The starting design is a nanobody that lies against its target, a cupin type-2 domain-containing protein from Bacteroidota, mainly through CDR2.

Target sequence: MENKPLDNVFDAPGWDKIKEYYETLIEKPGFRIEKIMSSGHTSPAEGWYDQNENETVILLKGHAVIEFEKDRRVEMKTGDVLTIYAHELHKVVFTSVDPECVWVAVFWN

Starting nanobody: EVQLVESGGGLVQAGGSLRLSCAASGSISSIDEIGWYRQAPGKQRVVVASINSGGYIMYSNSVKGRFTISRDNAKNTVYLQMNSLKPEDTAVYYCWLWDSDDNDYWGQGTQVTVSS

Structure prediction before any mutation:
């Protein structure tokens, strides 16, 4: 009988930081939970994220700025929680490098 | 070793719709991002829409609200539903895949022509 596996959201062995790191922690009908790591990564200047799901994102480490339509910017610090509803256009305009950003995102309907 | 084959392009009148498909085959590593770019005559190839490994969907400003990207992971196929087409959407549309080994793959492209 094996021990219960234990992961740590702050661990990213082998992450080369060229791209954001994404890992699905759990996925079920109607929701999923992802771990995300960012280090200076931002959204493309000409594009917007537009998800079919609602997203509640928790910033566990680092500092970030998310932009919504009409130049509305939300500054997130460690511990902040933000819910982005389905089809609410947004992009990431800043993520800290030192320390890097660690996020947990819950996608739900 | 990865091949991308687009289909669904053609000639359509303004206001019309087209659905593009891209089937990926070969020795595919984990996909970090898959999507669509387009290149109008005399212009640079630019992003249209993409899906990344976190399931995040991005649309360029020029197509938001009109185009919808989706994929069928079981078939390694990505789709682009293009509604409310405008003459400005006339371009060669390319399927694009970026794998976990940092390799880019491009399809040969499919022509979309939108007439007034």
């Amino acid at each position: 009988m094996e021990n219960k596996p234990l992961d740590n959201v702050f661990d990213a062995p082998g992450w080369d930081k060229i791209k954001e790191y994404y890992e699905t922690l759990i996925e079920k009908p109607g929701f999923r939970i992802e771990k995300i790591m960012s280090s200076g990564h931002t959204s493309p200047a000409e594009g917007w994220y537009d998800q079919n799901e609602n997203e509640t994102v928790i910033l566990l480490k680092g500092h970030a700025v998310i932009e919504f339509e009409k130049d509305r910017r939300v500054e997130m610090k460690t511990g902040d929680v933000l819910t982005i509803y389905a089809h609410e256009l947004h992009k990431v305009v800043f993520t800290s490098v030192d320390p890097e950003c660690v996020w947990v995102a819950v996608f739900w309907n | 070793e990865v091949q991308l084959v687009e289909s669904g392009g053609g000639l359509v009148q303004a206001g019309g719709s087209l659905r593009l498909s891209c089937a990926a085959s070969g020795s595919i590593s984990s996909i970090d991002e898959i999507g669509w770019y387009r290149q109008a005559p005399g212009k640079q190839r630019v992003v249209v829409a993409s899906i990344n490994s976190g399931g995040y969907i991005m649309y360029s400003n020029s197509v938001k609200g009109r185009f919808t990207i989706s994929r069928d992971n079981a078939k390694n196929t990505v789709y682009l539903q293009m509604n409310s087409l405008k003459p400005e959407d006339t371009a060669v549309y390319y399927c694009w895949l970026w794998d976990s080994d940092d390799n880019d793959y491009w399809g040969q492209g499919t022509q979309v022509t939108v007439s007034s």

Numbering runs sequentially along each chain, without an antibody scheme. The binder's Ile57, Tyr59 and Asn61 form backbone hydrogen bonds with the target's Asp50, Trp48 and Glu46, respectively, while its Tyr56 and Met58 rest against the target's surface. Its Asp32 in CDR1 and Trp98, Asp99 and Asp102 in CDR3 gather around the target's Lys19.

All structures here are computed, and every verdict on binding is a prediction rather than a measurement. Each step edits the current lead, the best binder so far, and is compared with it.

## Step 1: position 57

Would glycine in place of Ile57, in CDR2, strengthen the binder's predicted grip?

Result: No, it weakens the predicted grip. The backbone bond to the target's Asp50 survives, but the one to Gln51 is lost. Glycine's flexibility may loosen this stretch. The starting design remains the lead.

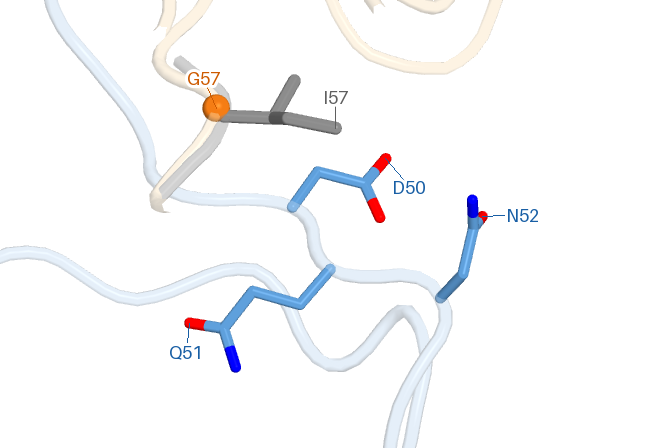
Glycine in place of Ile57 near the target's Asp50, Gln51 and Asn52, with the old side chain gray, the new residue orange and target residues blue. Only one of the repeated predictions is pictured each time, with dashes for its possible hydrogen bonds; the text follows the consensus of the predictions, so the two can differ.

## Step 2: position 59

True or false: leucine in place of Tyr59, in CDR2, would boost predicted affinity.

Result: False; predicted affinity goes down. Leucine keeps both the backbone bond to the target's Trp48 and the contact with Asp50, so the contacts do not explain the drop. Tyrosine stays.

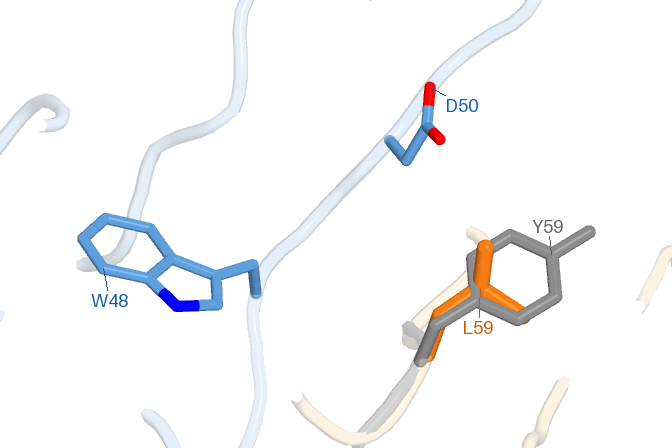
Leucine in place of Tyr59, with the target's Trp48 and Asp50.

## Step 3: position 98

What happens to modelled binding when the binder carries aspartate in place of Trp98, in CDR3?

Result: Modelled binding improves. Tryptophan rests against the target's Lys19, whereas aspartate forms a salt bridge with it. A small polar group seems to suit this positively charged neighbor better than a bulky ring. Asp98 enters the current lead.

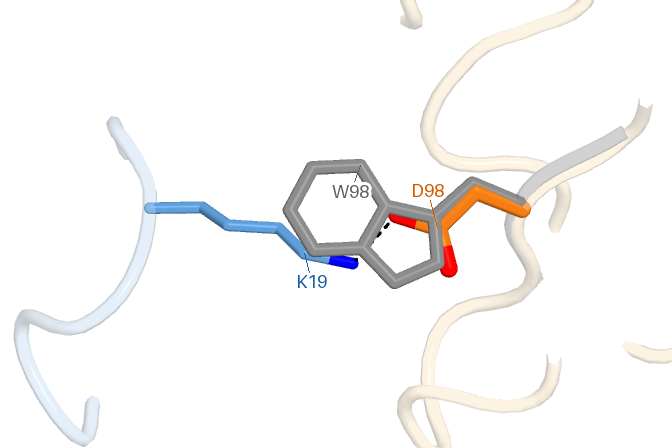
Aspartate in place of Trp98, with the target's Lys19.

## Step 4: position 58

Would phenylalanine in place of Met58, in CDR2, strengthen the predicted grip?

Result: Yes, it is predicted to strengthen binding. Like methionine, it lies against the target's Pro44, Gly47, Trp48 and Tyr49, and the binder's Asn61 now also leans on the target's Glu46. A flat, rigid ring plausibly covers this patch better than a flexible chain. Phe58 is carried forward.

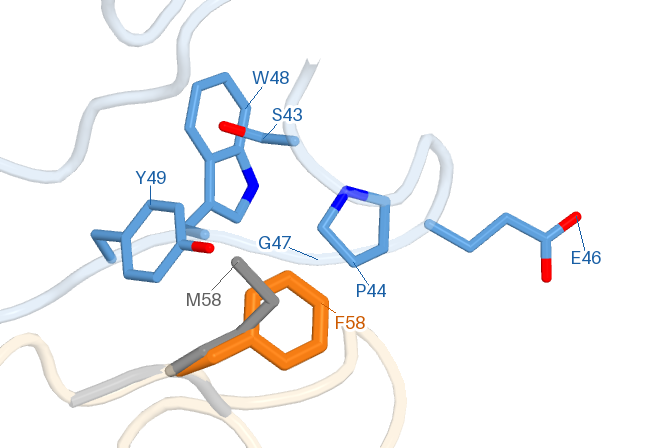
Phenylalanine in place of Met58, with the target's Pro44, Gly47, Trp48 and Tyr49.

## Step 5: positions 58 and 102

True or false: leucine in place of Phe58, with serine in place of Asp102 in CDR3, would boost predicted affinity.

Result: False; predicted affinity falls. Leucine misses the target's Trp48, and the binder's Asn61 loses its hold on Glu46. Serine removes a like-charge encounter with the target's Asp16 but gives up the salt bridge to Lys19, only grazing that residue and Ile18. Either edit could be responsible, and neither is kept.

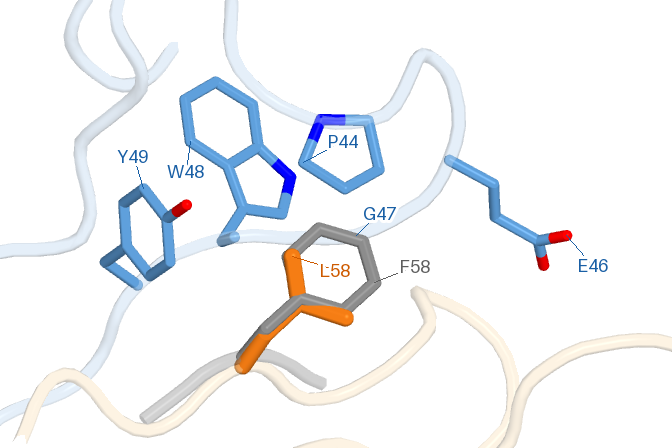
Leucine in place of Phe58, with the target's Pro44, Gly47, Trp48 and Tyr49.

## Step 6: position 56

What happens to modelled binding with histidine in place of Tyr56, in CDR2?

Result: Modelled binding deteriorates sharply. Tyrosine nestles among the target's Tyr22, Ile36, Tyr49, Gln51, Glu55 and Phe107, hydrogen bonding to Glu55. Histidine retains only Tyr49, Gln51 and Phe107, apparently too short to fill the pocket. The backbone bond from the binder's Asn61 to Glu46 also goes. Tyrosine stays.

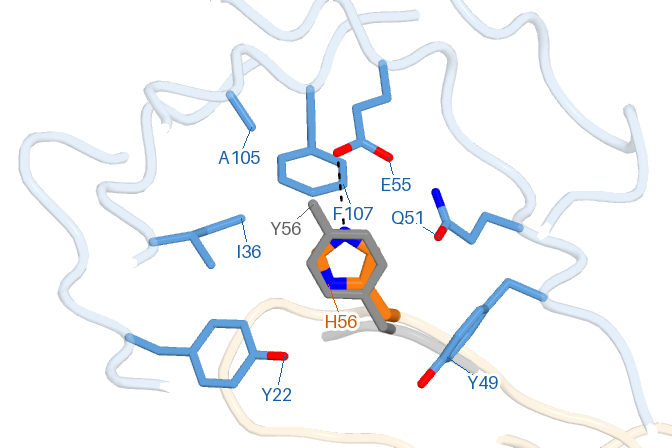
Histidine in place of Tyr56, with the target's Tyr22, Ile36, Tyr49, Glu55 and Phe107.

## Step 7: positions 57 and 102

Would methionine in place of Ile57, with glutamate in place of Asp102, strengthen the predicted grip?

Result: Yes, predicted binding strengthens. Methionine preserves the backbone bonds to the target's Asp50 and Gln51. Glutamate settles against the target's Ile18, giving up the Lys19 salt bridge but escaping the like charge of Asp16. Meanwhile, the binder's Asp32 regains close contact with Lys19, and its Tyr56 loses touch with Gln51. Less repulsion may help, but neither edit can be credited alone. Both join the current lead.

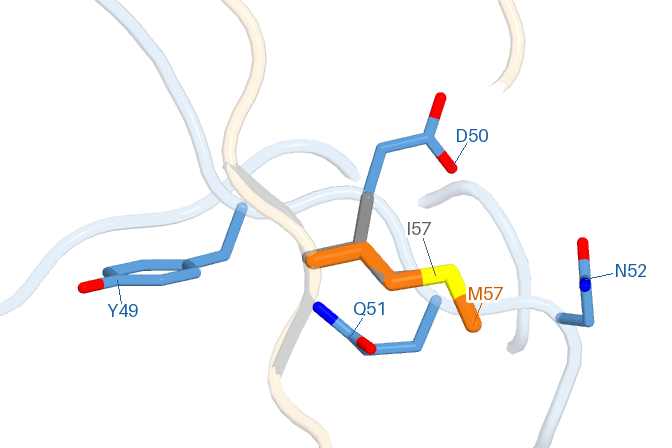
Methionine in place of Ile57, with the target's Asp50 and Gln51.

## Step 8: position 59

True or false: arginine in place of Tyr59 would boost predicted affinity.

Result: False; predicted affinity drops steeply. Arginine keeps the backbone bond to the target's Trp48 and the contact with Asp50, even adding a salt bridge to the latter. These contacts leave the loss unexplained, and show that a new charge pair guarantees nothing. The edit is dropped.

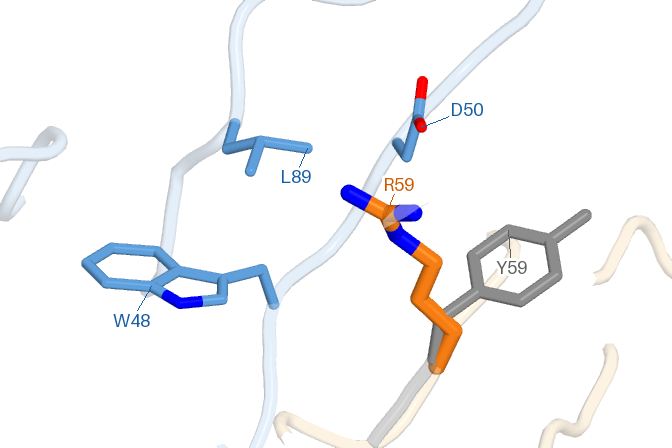
Arginine in place of Tyr59, with the target's Trp48, Asp50 and Leu89.

## Step 9: position 54

What happens to modelled binding with asparagine in place of Gly54, in CDR2?

Result: Modelled binding becomes much worse. The backbone bond to the target's Arg32 persists and the new side chain meets Tyr22, but the binder's Asn61 loses its backbone bond to Glu46. The loop may need glycine's small size or backbone freedom to sit properly. Glycine stays.

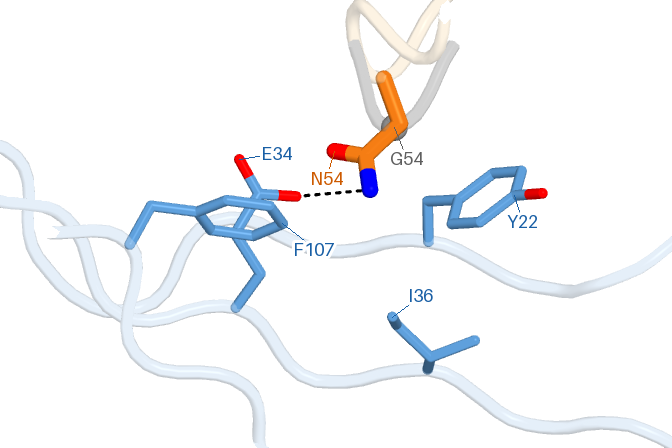
Asparagine in place of Gly54, with the target's Tyr22, Glu34, Ile36 and Phe107.

## Step 10: position 98

Would glutamate in place of Asp98 strengthen the predicted grip?

Result: No, predicted binding stays roughly where it was. The longer acid also forms a salt bridge with the target's Lys19, perhaps because lysine is flexible enough to meet either. The binder's Tyr56 regains contact with Gln51, while its Asp32 sits less closely against Lys19. The current lead keeps aspartate.

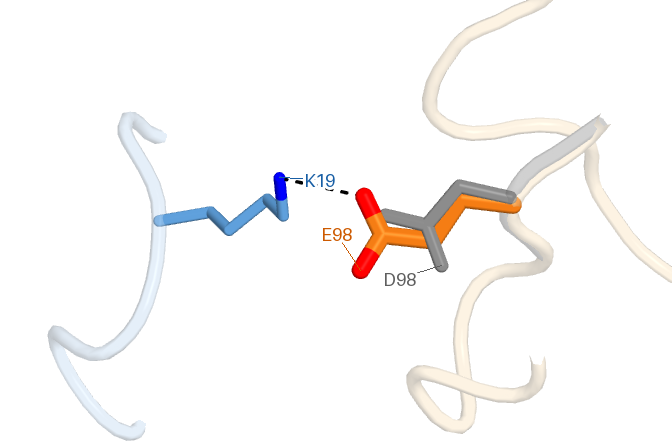
Glutamate in place of Asp98, with the target's Lys19.

## Step 11: position 98

True or false: asparagine in place of Asp98 would boost predicted affinity.

Result: False; predicted affinity stays about level. A hydrogen bond to the target's Lys19 replaces the salt bridge, and the binder's Tyr56 again touches Gln51. Since a neutral amide does about as well, the gain in step 3 probably reflects polarity or reduced bulk more than charge. Aspartate remains.

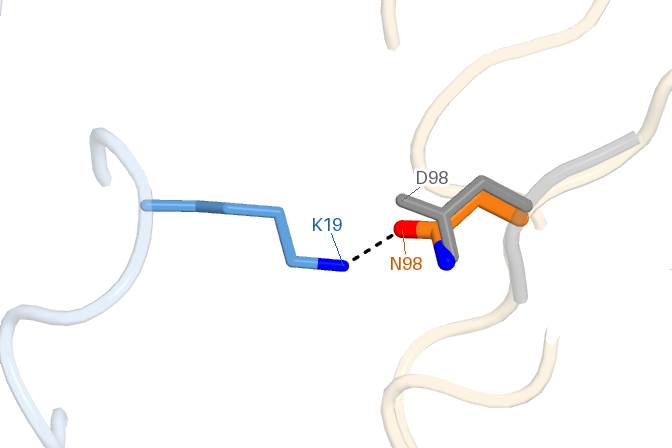
Asparagine in place of Asp98, with the target's Lys19.

## Step 12: position 59

What happens to modelled binding with tryptophan in place of Tyr59?

Result: Modelled binding deteriorates greatly. Contacts with the target's Trp48 and Asp50 hold, and the binder's Phe58 newly touches Glu46. However, the framework loses Asn61's backbone bond to the target's Glu46 and Lys64's salt bridge to its Glu69. The larger ring may shift the neighboring framework. Tyrosine stays.

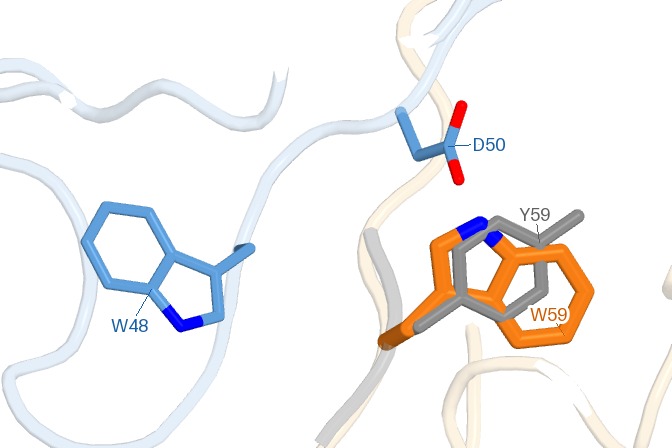
Tryptophan in place of Tyr59, with the target's Trp48 and Asp50.

## Step 13: positions 58 and 59

Would isoleucine in place of Phe58, with phenylalanine in place of Tyr59, strengthen the predicted grip?

Result: No, it greatly weakens the predicted grip. Isoleucine reaches the target's Gly47 and Tyr49 but misses Pro44 and Trp48. Phenylalanine keeps tyrosine's contacts without its hydroxyl. The binder's Lys64 loses its bridge to Glu69, and its Asp32 sits less snugly against Lys19. The edits' effects cannot be separated, and both are dropped.

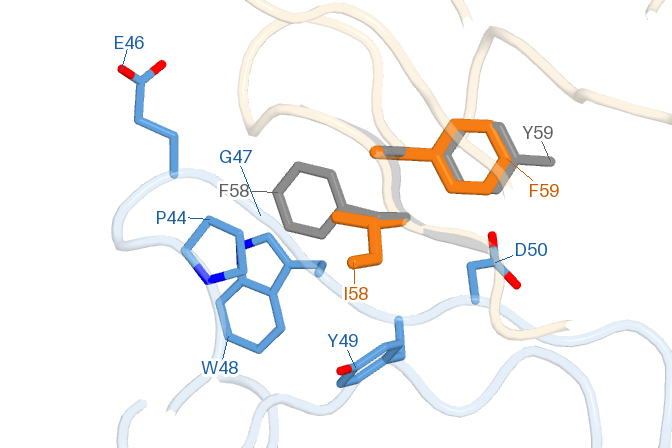
Isoleucine in place of Phe58 and phenylalanine in place of Tyr59, with the target's Pro44, Gly47, Trp48, Tyr49 and Asp50.

## Step 14: position 58

True or false: tryptophan in place of Phe58 would boost predicted affinity.

Result: False; predicted affinity is about unchanged. Tryptophan covers the same patch and extends to the target's Glu46, while the binder's Tyr56 regains Gln51. The site seems to accept either ring without rewarding the extra size. Phenylalanine stays.

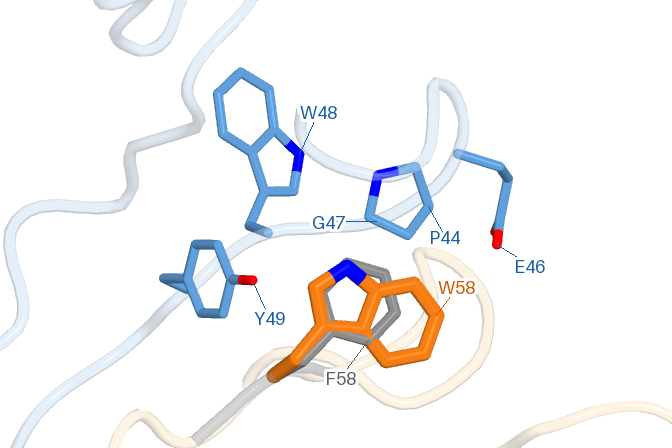
Tryptophan in place of Phe58, with the target's Pro44, Glu46, Gly47, Trp48 and Tyr49.

## Step 15: positions 58 and 98

What happens to modelled binding with threonine in place of Phe58 and glutamate in place of Asp98?

Result: Modelled binding is far worse. This variant cannot be placed reliably on the target, so its contacts are unknown. Glutamate alone makes little difference in step 10, which points to threonine, probably too small and polar to cover the target's patch from Pro44 to Tyr49. Neither edit is kept.

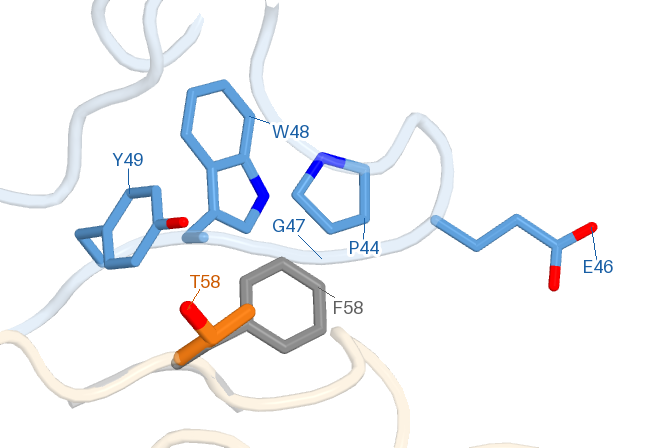
Threonine in place of Phe58, laid onto the current lead's pose, with the target's Pro44, Gly47, Trp48 and Tyr49.

## Step 16: position 56

Would isoleucine in place of Tyr56 strengthen the predicted grip?

Result: No, the predicted grip weakens severely. Isoleucine touches the target's Tyr49, Gln51 and Phe107 but loses Tyr22, Ile36 and Glu55, hydrogen bond included. The binder's Met57 gains contact with Asp50, but its Asn52 lets go of Tyr22 and its Asp32 eases away from Lys19. As with histidine, tyrosine's reach and hydroxyl seem to be missed. The edit is dropped.

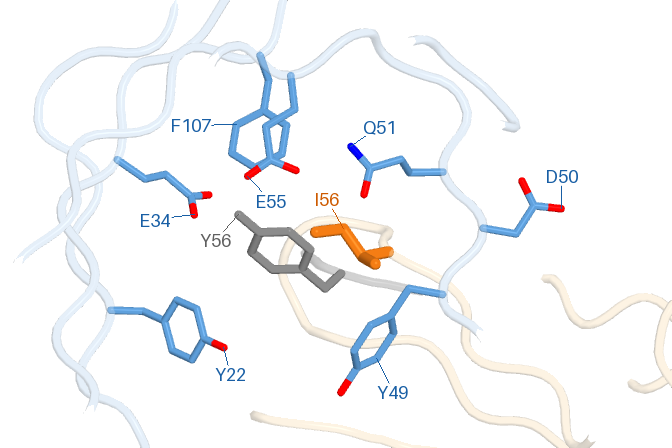
Isoleucine in place of Tyr56, with the target's Tyr22, Tyr49, Gln51, Glu55 and Phe107.

## What this target wants

The best design is the lead from step 7, carrying Met57, Phe58, Asp98 and Glu102. It is predicted to bind far better than the start, with a confidently modelled interface.

Final nanobody: EVQLVESGGGLVQAGGSLRLSCAASGSISSIDEIGWYRQAPGKQRVVVASINSGGYMFYSNSVKGRFTISRDNAKNTVYLQMNSLKPEDTAVYYCWLDDSDENDYWGQGTQVTVSS

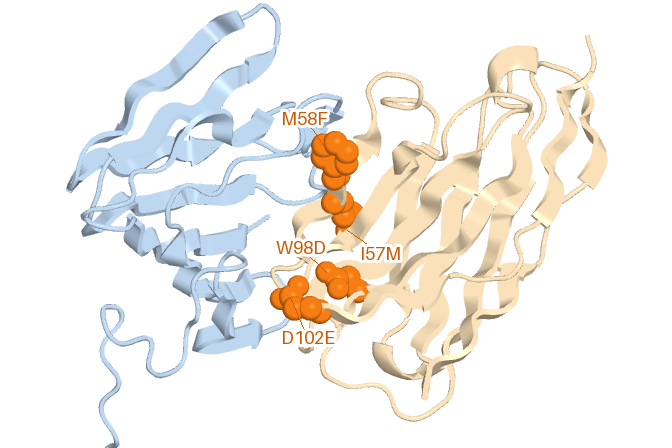
The final complex, with the target pale blue, the binder pale orange and side chains that differ from the start as orange spheres.

The predictions favor an interface carried by CDR2. The binder's Tyr56 reaches into the target's pocket to bond with Glu55, and phenylalanine or tryptophan at 58 covers Pro44, Gly47, Trp48 and Tyr49. Gly54 and Tyr59 are best left alone, and isoleucine or methionine at 57 preserves the backbone bonds to the target's Asp50 and Gln51. In CDR3, position 98 suits aspartate, glutamate or asparagine facing the target's Lys19, while Glu102 is supported only together with Met57.

The predictions discourage shorter side chains at 56, small ones at 58, glycine at 57, asparagine at 54, and leucine, arginine or tryptophan at 59. They also favor keeping the framework's Asn61 and Lys64 bonded to the target's Glu46 and Glu69, since losing either link accompanies several weaker designs.